Biochemist: The site on this target, a bacterial type II toxin-antitoxin system RelE/ParE family toxin, features a helical glutamate ringed by side chains of our nanobody binder.

The target sequence is: MEFIEFSHFAKNLSLLGDDDEYLDLQLHLMERPESGAVIPGSGGLRKLRWAGSGRGKRGGLRLIYYYVTAEGQILLLHLYAKNEMEDLDSQMTRQLKQLVTEHLV

The starting nanobody is: EVQLVESGGGLVQPGGSLRLSCAASGRDISFYMMAWFRQAPGQEREFVAGINSADGSTLYADSVRGRFTNSRDNSKNTLYLQMNSLRAEDTAVYYCAADIGLVRRSVASESTYRYWGQGTLVTVSS

The predicted pose of the binder on its target:
């Protein structure tokens, strides 16, 4: 399983608190890559609610990712706190869909 | 598609200043890594300044460090290059380049960037 970090995801990595929490998120996705719900109309973007591993200091995070099943890749697209954004707006969804399409070409 | 249009080039005396702009359209540049390259007549195109996609910091070529400042205004979807203390050897066509912001990409390599502007000429002449 390969993780591809997009810049918007990487800018918000500190929301996870520490490297051990990020490792726990990665291990979860390695075991359950389809656990995030597909966002309707997004071309296959998934939203995962991350409540914390039990070790984490912060829950209430949302990860937007894309699972490339044929390649065993996870595109880590965006990470945000629930209170900062209730739902992903249509403009952001459109932009992330375009980035995925562009990356896979 | 990302479209990039450079502007702000011109004729300037040694020691002078210019600010280059690279206006992007089609995509929000906050999702992209971006850089400036330049090419003097008869020379290979060379890296000038770029943005590290992971932390947003700028990497500078040694020849411009301390004199040039790279900055990005996401609200205007524009990358800027403030060039101070210009020298004759800074004379070149300056190009803006962009590609999807990924953590593992080299900032200084031409091959990193898929999208290029047309260039803007900077002439530093006494």
């Amino acid at each position: 399983m390969e993780f591809i970090e997009f810049s918007h995801f990487a800018k918000n990595l500190s929301l996870l608190g520490d490297d051990d929490e990020y490792l726990d998120l990665q291990l979860h996705l390695m075991e359950r890559p389809e656990s995030g719900a597909v966002i309707p109309g997004s071309g296959g973007l998934r939203k995962l609610r991350w409540a914390g591993s039990g070790r984490g200091k912060r829950g209430g995070l949302r990860l937007i990712y894309y699972y490339v099943t044929a390649e065993g890749q996870i595109l880590l697209l965006h990470l945000y706190a629930k209170n900062e954004m209730e739902d992903l707006d249509s403009q952001m969804t459109r932009q992330l869909k375009q980035l995925v399409t562009e990356h896979l070409v | 598609e990302v479209q990039l249009v450079e502007s702000g080039g011109g004729l300037v005396q040694p020691g002078g200043s210019l600010r280059l702009s690279c206006a992007a359209s089609g995509r929000d540049i906050s999702f992209y890594m971006m850089a400036w390259f330049r090419q003097a007549p008869g020379q290979e195109r060379e890296f000038v300044a770029g943005i590290n996609s992971a932390d947003g910091s700028t990497l500078y070529a040694d020849s411009v460090r301390g004199r040039f400042t790279n900055s990005r205004d996401n609200s205007k979807n524009t990358l800027y290059l403030q060039m101070n203390s210009l020298r004759a050897e800074d004379t070149a066509v300056y190009y803006c380049a962009a590609d999807i912001g990924l953590v593992r990409r080299s900032v200084a390599s031409e091959s990193t960037y898929r999208y290029w502007g047309q260039g803007t000429l900077v002439t530093v002449s006494s």

Numbering runs sequentially along each chain, not by an antibody scheme. How do they meet?

Structural biologist: Every structure and outcome I describe is a computed prediction, plausible but not verified by measurement. That glutamate, target Glu102, faces binder Arg27, Tyr32, Asp99 and Tyr115. CDR1 lies against its helix, while CDR3 also runs alongside the target's N-terminal strand. Each variant is built on the best design so far, which I call the template.

Biochemist: What does Ser53Ala do? This CDR2 serine only grazes target Ser7.

Structural biologist: The variant is predicted to bind more tightly and becomes the template. Alanine is just as marginally in touch with Ser7, so the contacts don't explain the gain.

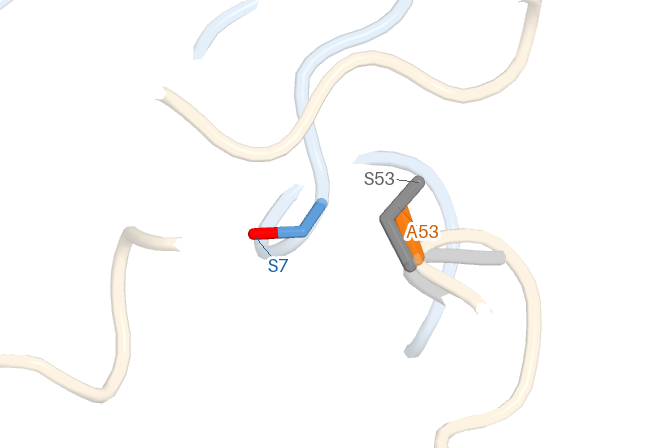
Ser53Ala beside target Ser7, with the old side chain in gray, the new in orange and the target in blue. These views use one predicted model apiece and draw its polar contacts as dashes; the text follows the consensus of the predictions, so the two can differ.

Biochemist: In CDR3, the backbone of Gly101 hydrogen-bonds to that of target Ser7. What about Gly101Ala?

Structural biologist: It gives a predicted loss, so glycine stays. The hydrogen bond survives, and binder framework Arg72 now lies near target Lys11, another positive charge. That may contribute, or there may be little room for a side chain where the backbones meet.

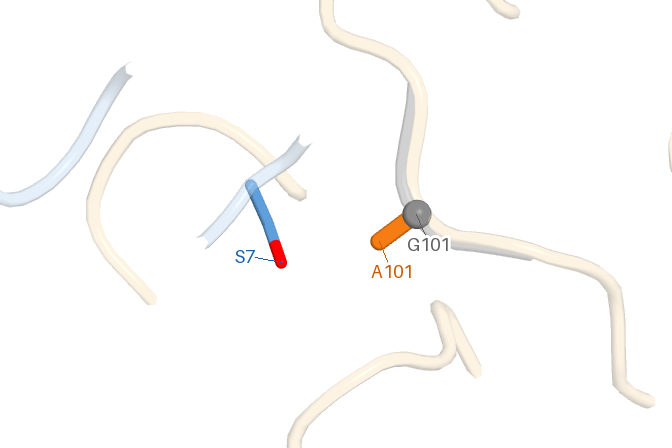
Gly101Ala with target Ser7.

Biochemist: Tyr32 in CDR1 rests on target Leu99 and hydrogen-bonds to Glu102. How does Tyr32Leu fare?

Structural biologist: It is far less likely to bind, by the model. No reliable bound arrangement emerges, so I can't describe new contacts. Leucine is hydrophobic, but it lacks both the ring and the hydroxyl, and either could matter.

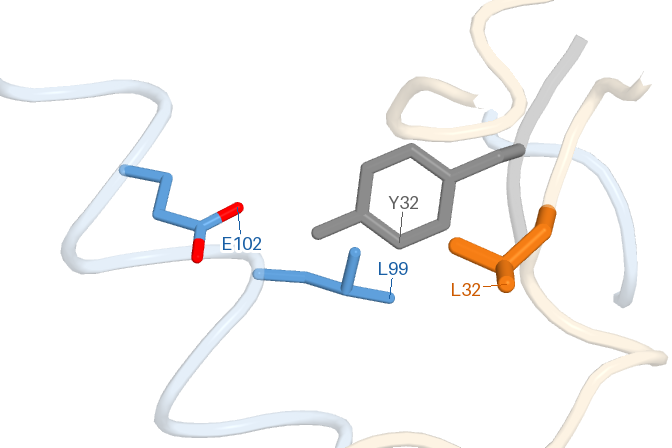
Tyr32Leu with target Leu99 and Glu102.

Biochemist: Tyr115 in CDR3 lies against target Glu102 and hydrogen-bonds to it. What happens with Tyr115Lys?

Structural biologist: The modelled interface deteriorates sharply, and the nanobody can't be placed with confidence. Lysine offers a complementary charge, but its flexible chain probably can't replace a ring that both packs and holds a hydrogen-bond donor in position.

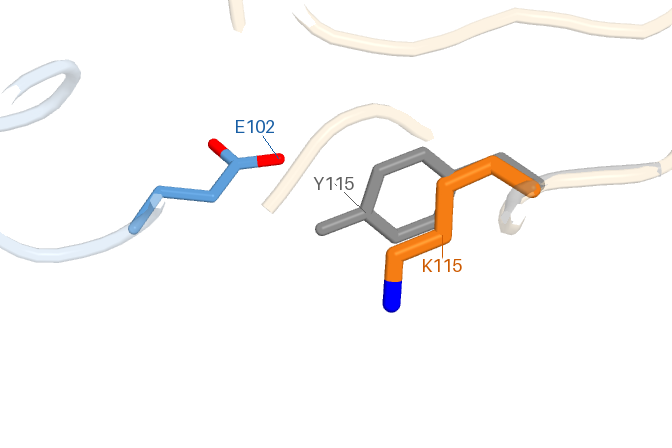
Tyr115Lys with target Glu102.

Biochemist: Back at binder Tyr32, which meets target Leu99 and Glu102, what does Tyr32Phe do?

Structural biologist: The predicted loss is large, again without a dependable complex. This edit keeps the ring and removes only the hydroxyl. Together with the leucine result, it suggests that the hydrogen bond to Glu102 is what neither replacement can supply.

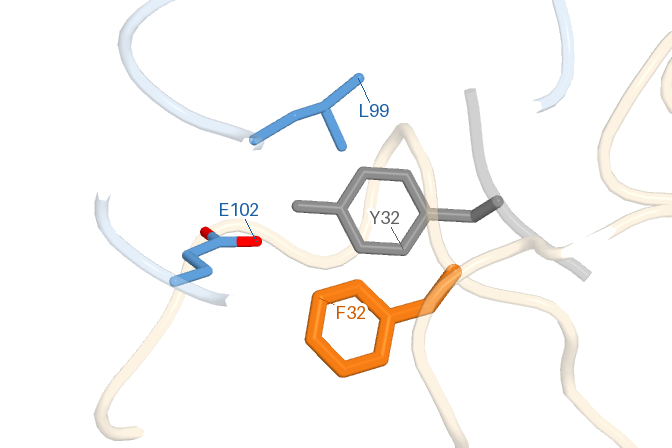
Tyr32Phe with target Leu99 and Glu102.

Biochemist: Ile100 in CDR3 nestles among target Phe6, Leu99, Glu102 and His103. What comes of Ile100Val?

Structural biologist: That variant is predicted to bind much more weakly, and its position on the target is uncertain. Valine is only one carbon smaller, but isoleucine spans the target's N-terminal segment and C-terminal helix, and its full length is probably needed to fill that space.

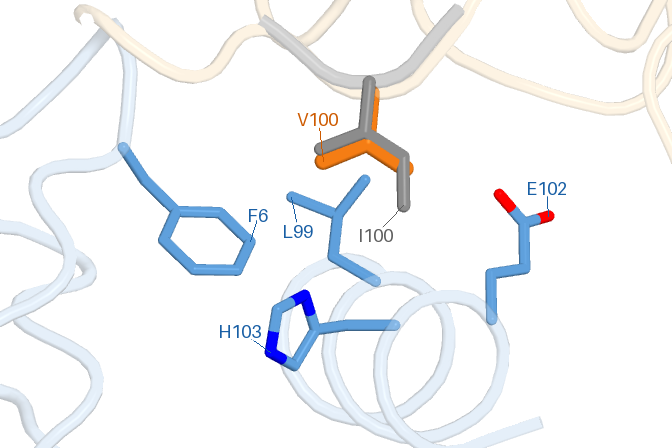
Ile100Val among target Phe6, Leu99, Glu102 and His103.

Biochemist: The template's Ala53 just brushes target Ser7. And Ala53Thr?

Structural biologist: By the model, it is less likely to bind, so alanine remains. Threonine makes only faint contact with target Ser7 and Lys11. Since alanine outperforms serine too, this position may disfavor a hydroxyl with no good partner.

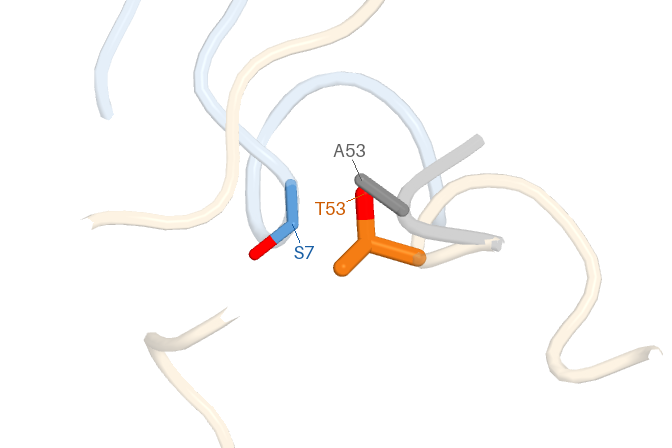
Ala53Thr beside target Ser7.

Biochemist: Leu102 in CDR3 covers target Ile4 and Phe6. How does Leu102Val compare?

Structural biologist: The modelled interface deteriorates. Valine still touches both residues, but being smaller, it probably buries this hydrophobic patch less completely.

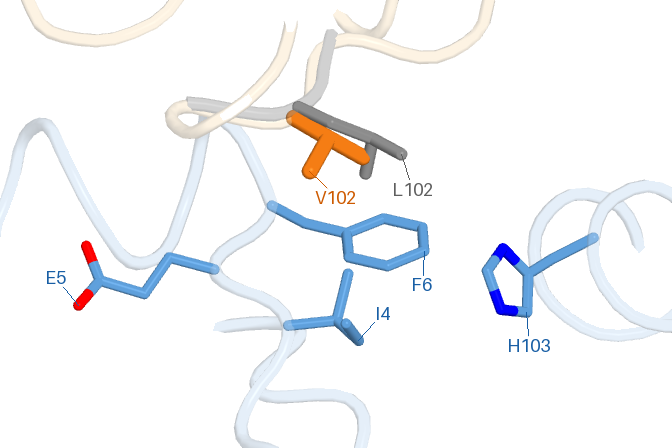
Leu102Val with target Ile4, Glu5, Phe6 and His103.

Biochemist: Phe31 in CDR1 sits against target His8, Met92, Gln95, Leu96 and Leu99. What is the effect of Phe31Tyr?

Structural biologist: It is predicted to bind more weakly. Tyrosine adds a hydrogen bond to Gln95 but loses the contact with Met92. I infer that fitting a hydroxyl into this largely nonpolar pocket costs more than the new bond returns.

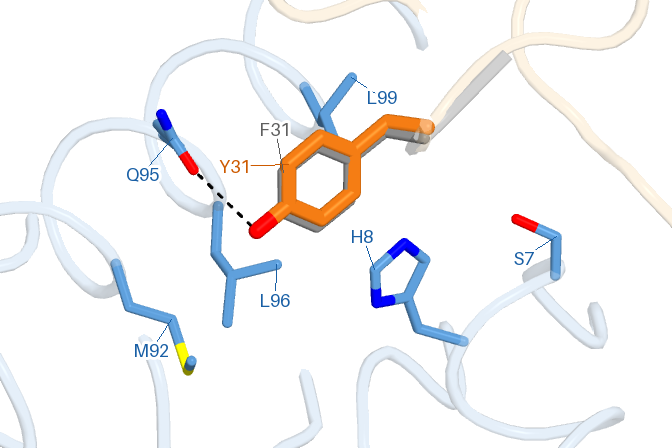
Phe31Tyr among target His8, Met92, Gln95, Leu96 and Leu99.

Biochemist: What about Gly101Pro, at the binder glycine whose backbone pairs with target Ser7?

Structural biologist: There is a large predicted loss, with no trustworthy bound structure. Proline has no backbone NH to donate and restricts the loop's shape. As alanine also loses, this spot probably needs glycine's small size or conformational freedom.

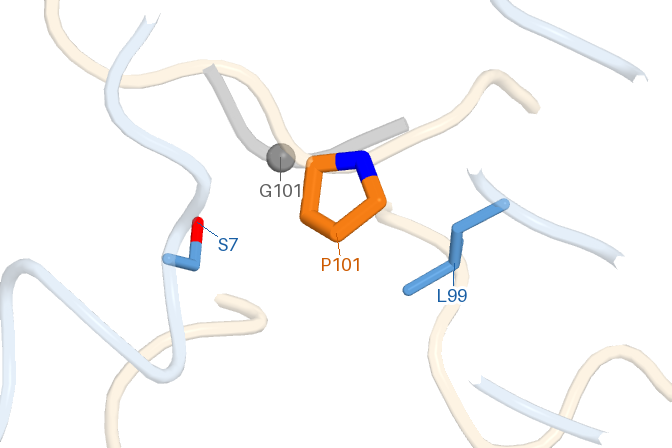
Gly101Pro with target Ser7 and Leu99.

Biochemist: Asp99 in CDR3 puts a negative charge near target Glu102. How does Asp99Gln turn out?

Structural biologist: It is much less likely to bind, by the model. Glutamine removes the like-charge pairing and hardly touches Glu102, so these contacts don't account for the loss. Aspartate may help shape CDR3 from within, though that is conjecture.

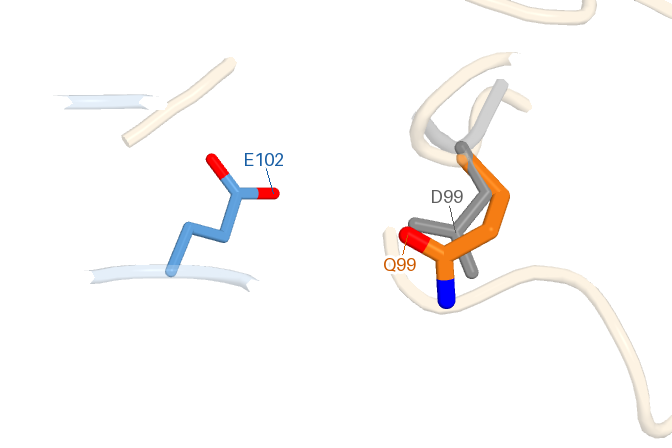
Asp99Gln beside target Glu102.

Biochemist: Returning to binder Leu102, over target Ile4 and Phe6, what does Leu102Ile give?

Structural biologist: A predicted gain, and Ile102 joins Ala53 in the template. Its partners are unchanged. Isoleucine branches near the backbone like valine but keeps leucine's size, so the patch may favor that shape, which suits an extended backbone, only when the bulk is preserved.

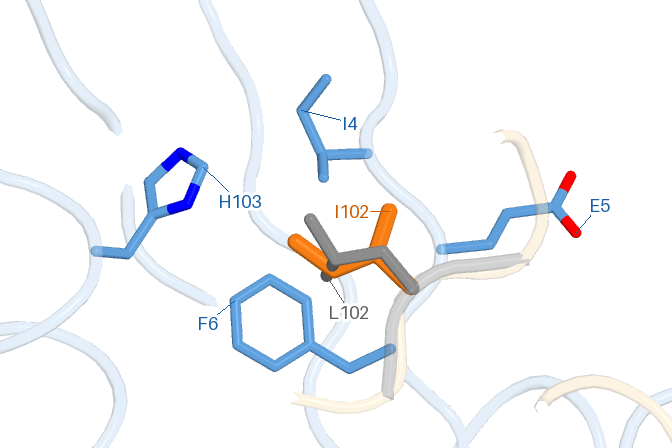
Leu102Ile with target Ile4, Glu5, Phe6 and His103.

Biochemist: Ala54 in CDR2 skims target Ala10 and Lys11. What happens with Ala54Thr?

Structural biologist: The variant is predicted to bind more weakly. Threonine touches the same residues just as lightly, so it seems to add bulk without a useful interaction. The contacts offer no clearer cause.

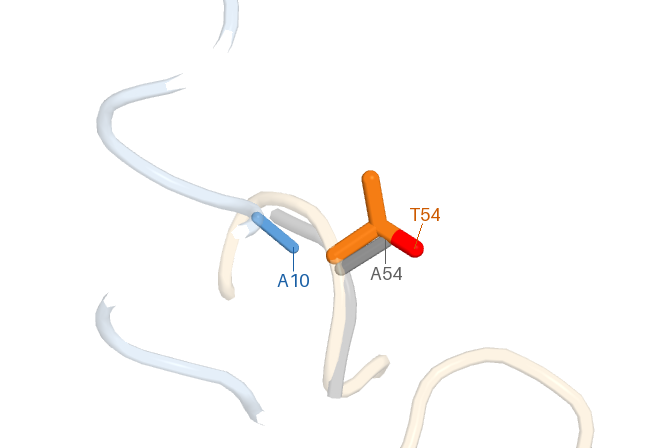
Ala54Thr beside target Ala10.

Biochemist: Asp28 in CDR1 scarcely reaches target Gln95. How about Asp28Leu?

Structural biologist: The modelled interface deteriorates. Leucine does settle against Gln95, but a hydrophobic contact with a polar residue is probably poor compensation for losing the aspartate.

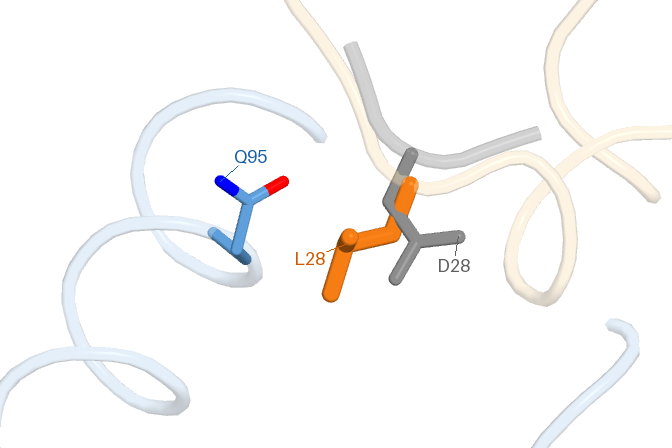
Asp28Leu with target Gln95.

Biochemist: And Asp28Ser, at that same binder aspartate on the fringe of target Gln95?

Structural biologist: That is also a predicted loss. Serine keeps only a glancing contact with Gln95. With both a hydrophobic and a small polar replacement losing, aspartate's charge or its influence on the loop may matter, though the contacts don't show how.

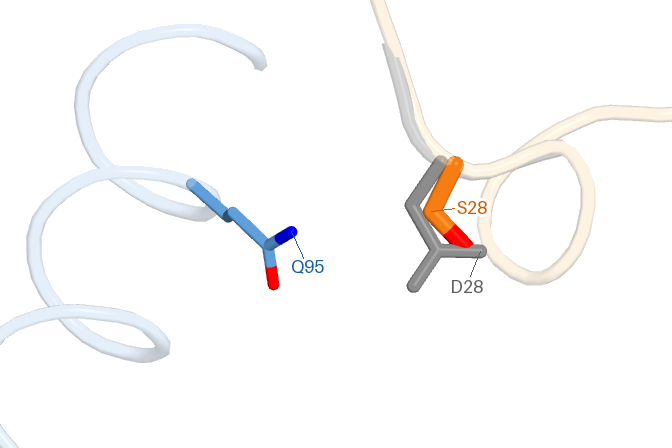
Asp28Ser with target Gln95.

Biochemist: What does Ala54Trp do, where the binder's alanine lightly touches target Ala10 and Lys11?

Structural biologist: The model makes it less likely to bind. Tryptophan presses against Ala10, yet the closer contact brings no net benefit. Taken with threonine, this suggests that the position prefers a small side chain.

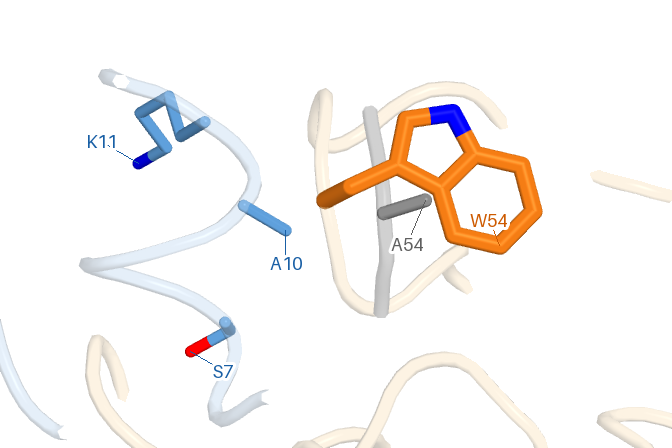
Ala54Trp with target Ser7, Ala10 and Lys11.

Biochemist: Gly56 in CDR2 has no consistent contact with the target. What comes of Gly56Asp?

Structural biologist: The modelled interface improves, and the edit enters the template. Aspartate lies against target Lys11 and forms a salt bridge with it. The backbone of binder Ser30 also gains a hydrogen bond to that lysine, while binder Arg72 brings a like charge close. The new attractions probably outweigh that repulsion.

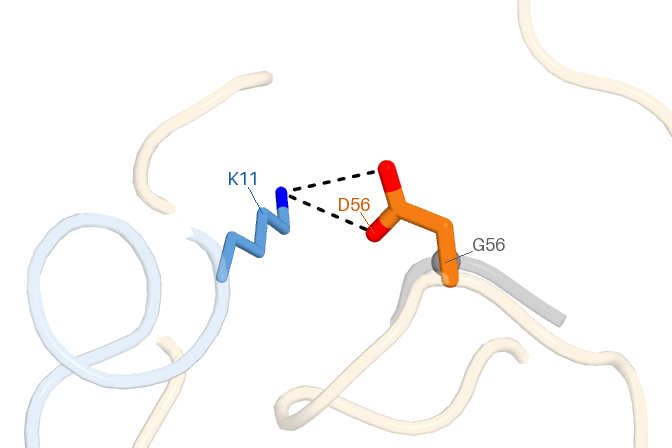
Gly56Asp with target Lys11.

Biochemist: Which design is best overall?

Structural biologist: The one carrying Ser53Ala, Leu102Ile and Gly56Asp. It is predicted to bind much more tightly than the starting nanobody, although confidence in its modelled interface is only moderate.

Its sequence is: EVQLVESGGGLVQPGGSLRLSCAASGRDISFYMMAWFRQAPGQEREFVAGINAADDSTLYADSVRGRFTNSRDNSKNTLYLQMNSLRAEDTAVYYCAADIGIVRRSVASESTYRYWGQGTLVTVSS

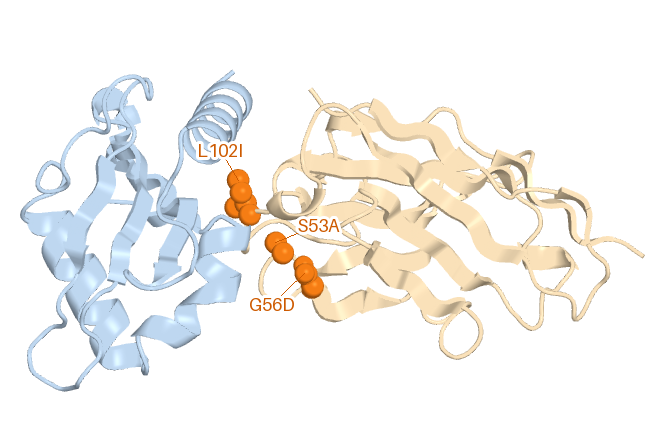
The whole final complex, with the target in pale blue, the binder in pale orange and side chains that differ from the start as orange spheres.

Biochemist: So what does this target want from a binder?

Structural biologist: The predictions favor tyrosines at binder positions 32 and 115, both hydrogen-bonding to target Glu102. Binder Arg27 forms a salt bridge there too, though no variant tests it. They also favor closely fitted hydrophobic side chains: binder Phe31 against target Met92 and Leu99, binder Ile100 between target Phe6 and the C-terminal helix, and binder Ile102 over target Ile4 and Phe6.

Glycine is preferred at binder position 101, where it and Val103 pair with the backbone of target Ser7 and Glu5, respectively. In CDR2, the predictions favor alanines at 53 and 54 and an aspartate at 56 to meet target Lys11.

On the binder, they argue against shrinking 100 or 102 to valine, replacing either tyrosine, adding a hydroxyl at 31 or 53, and enlarging 54 or 101. They also favor keeping Asp28 and especially Asp99, even though one looks peripheral and the other sits beside a like charge.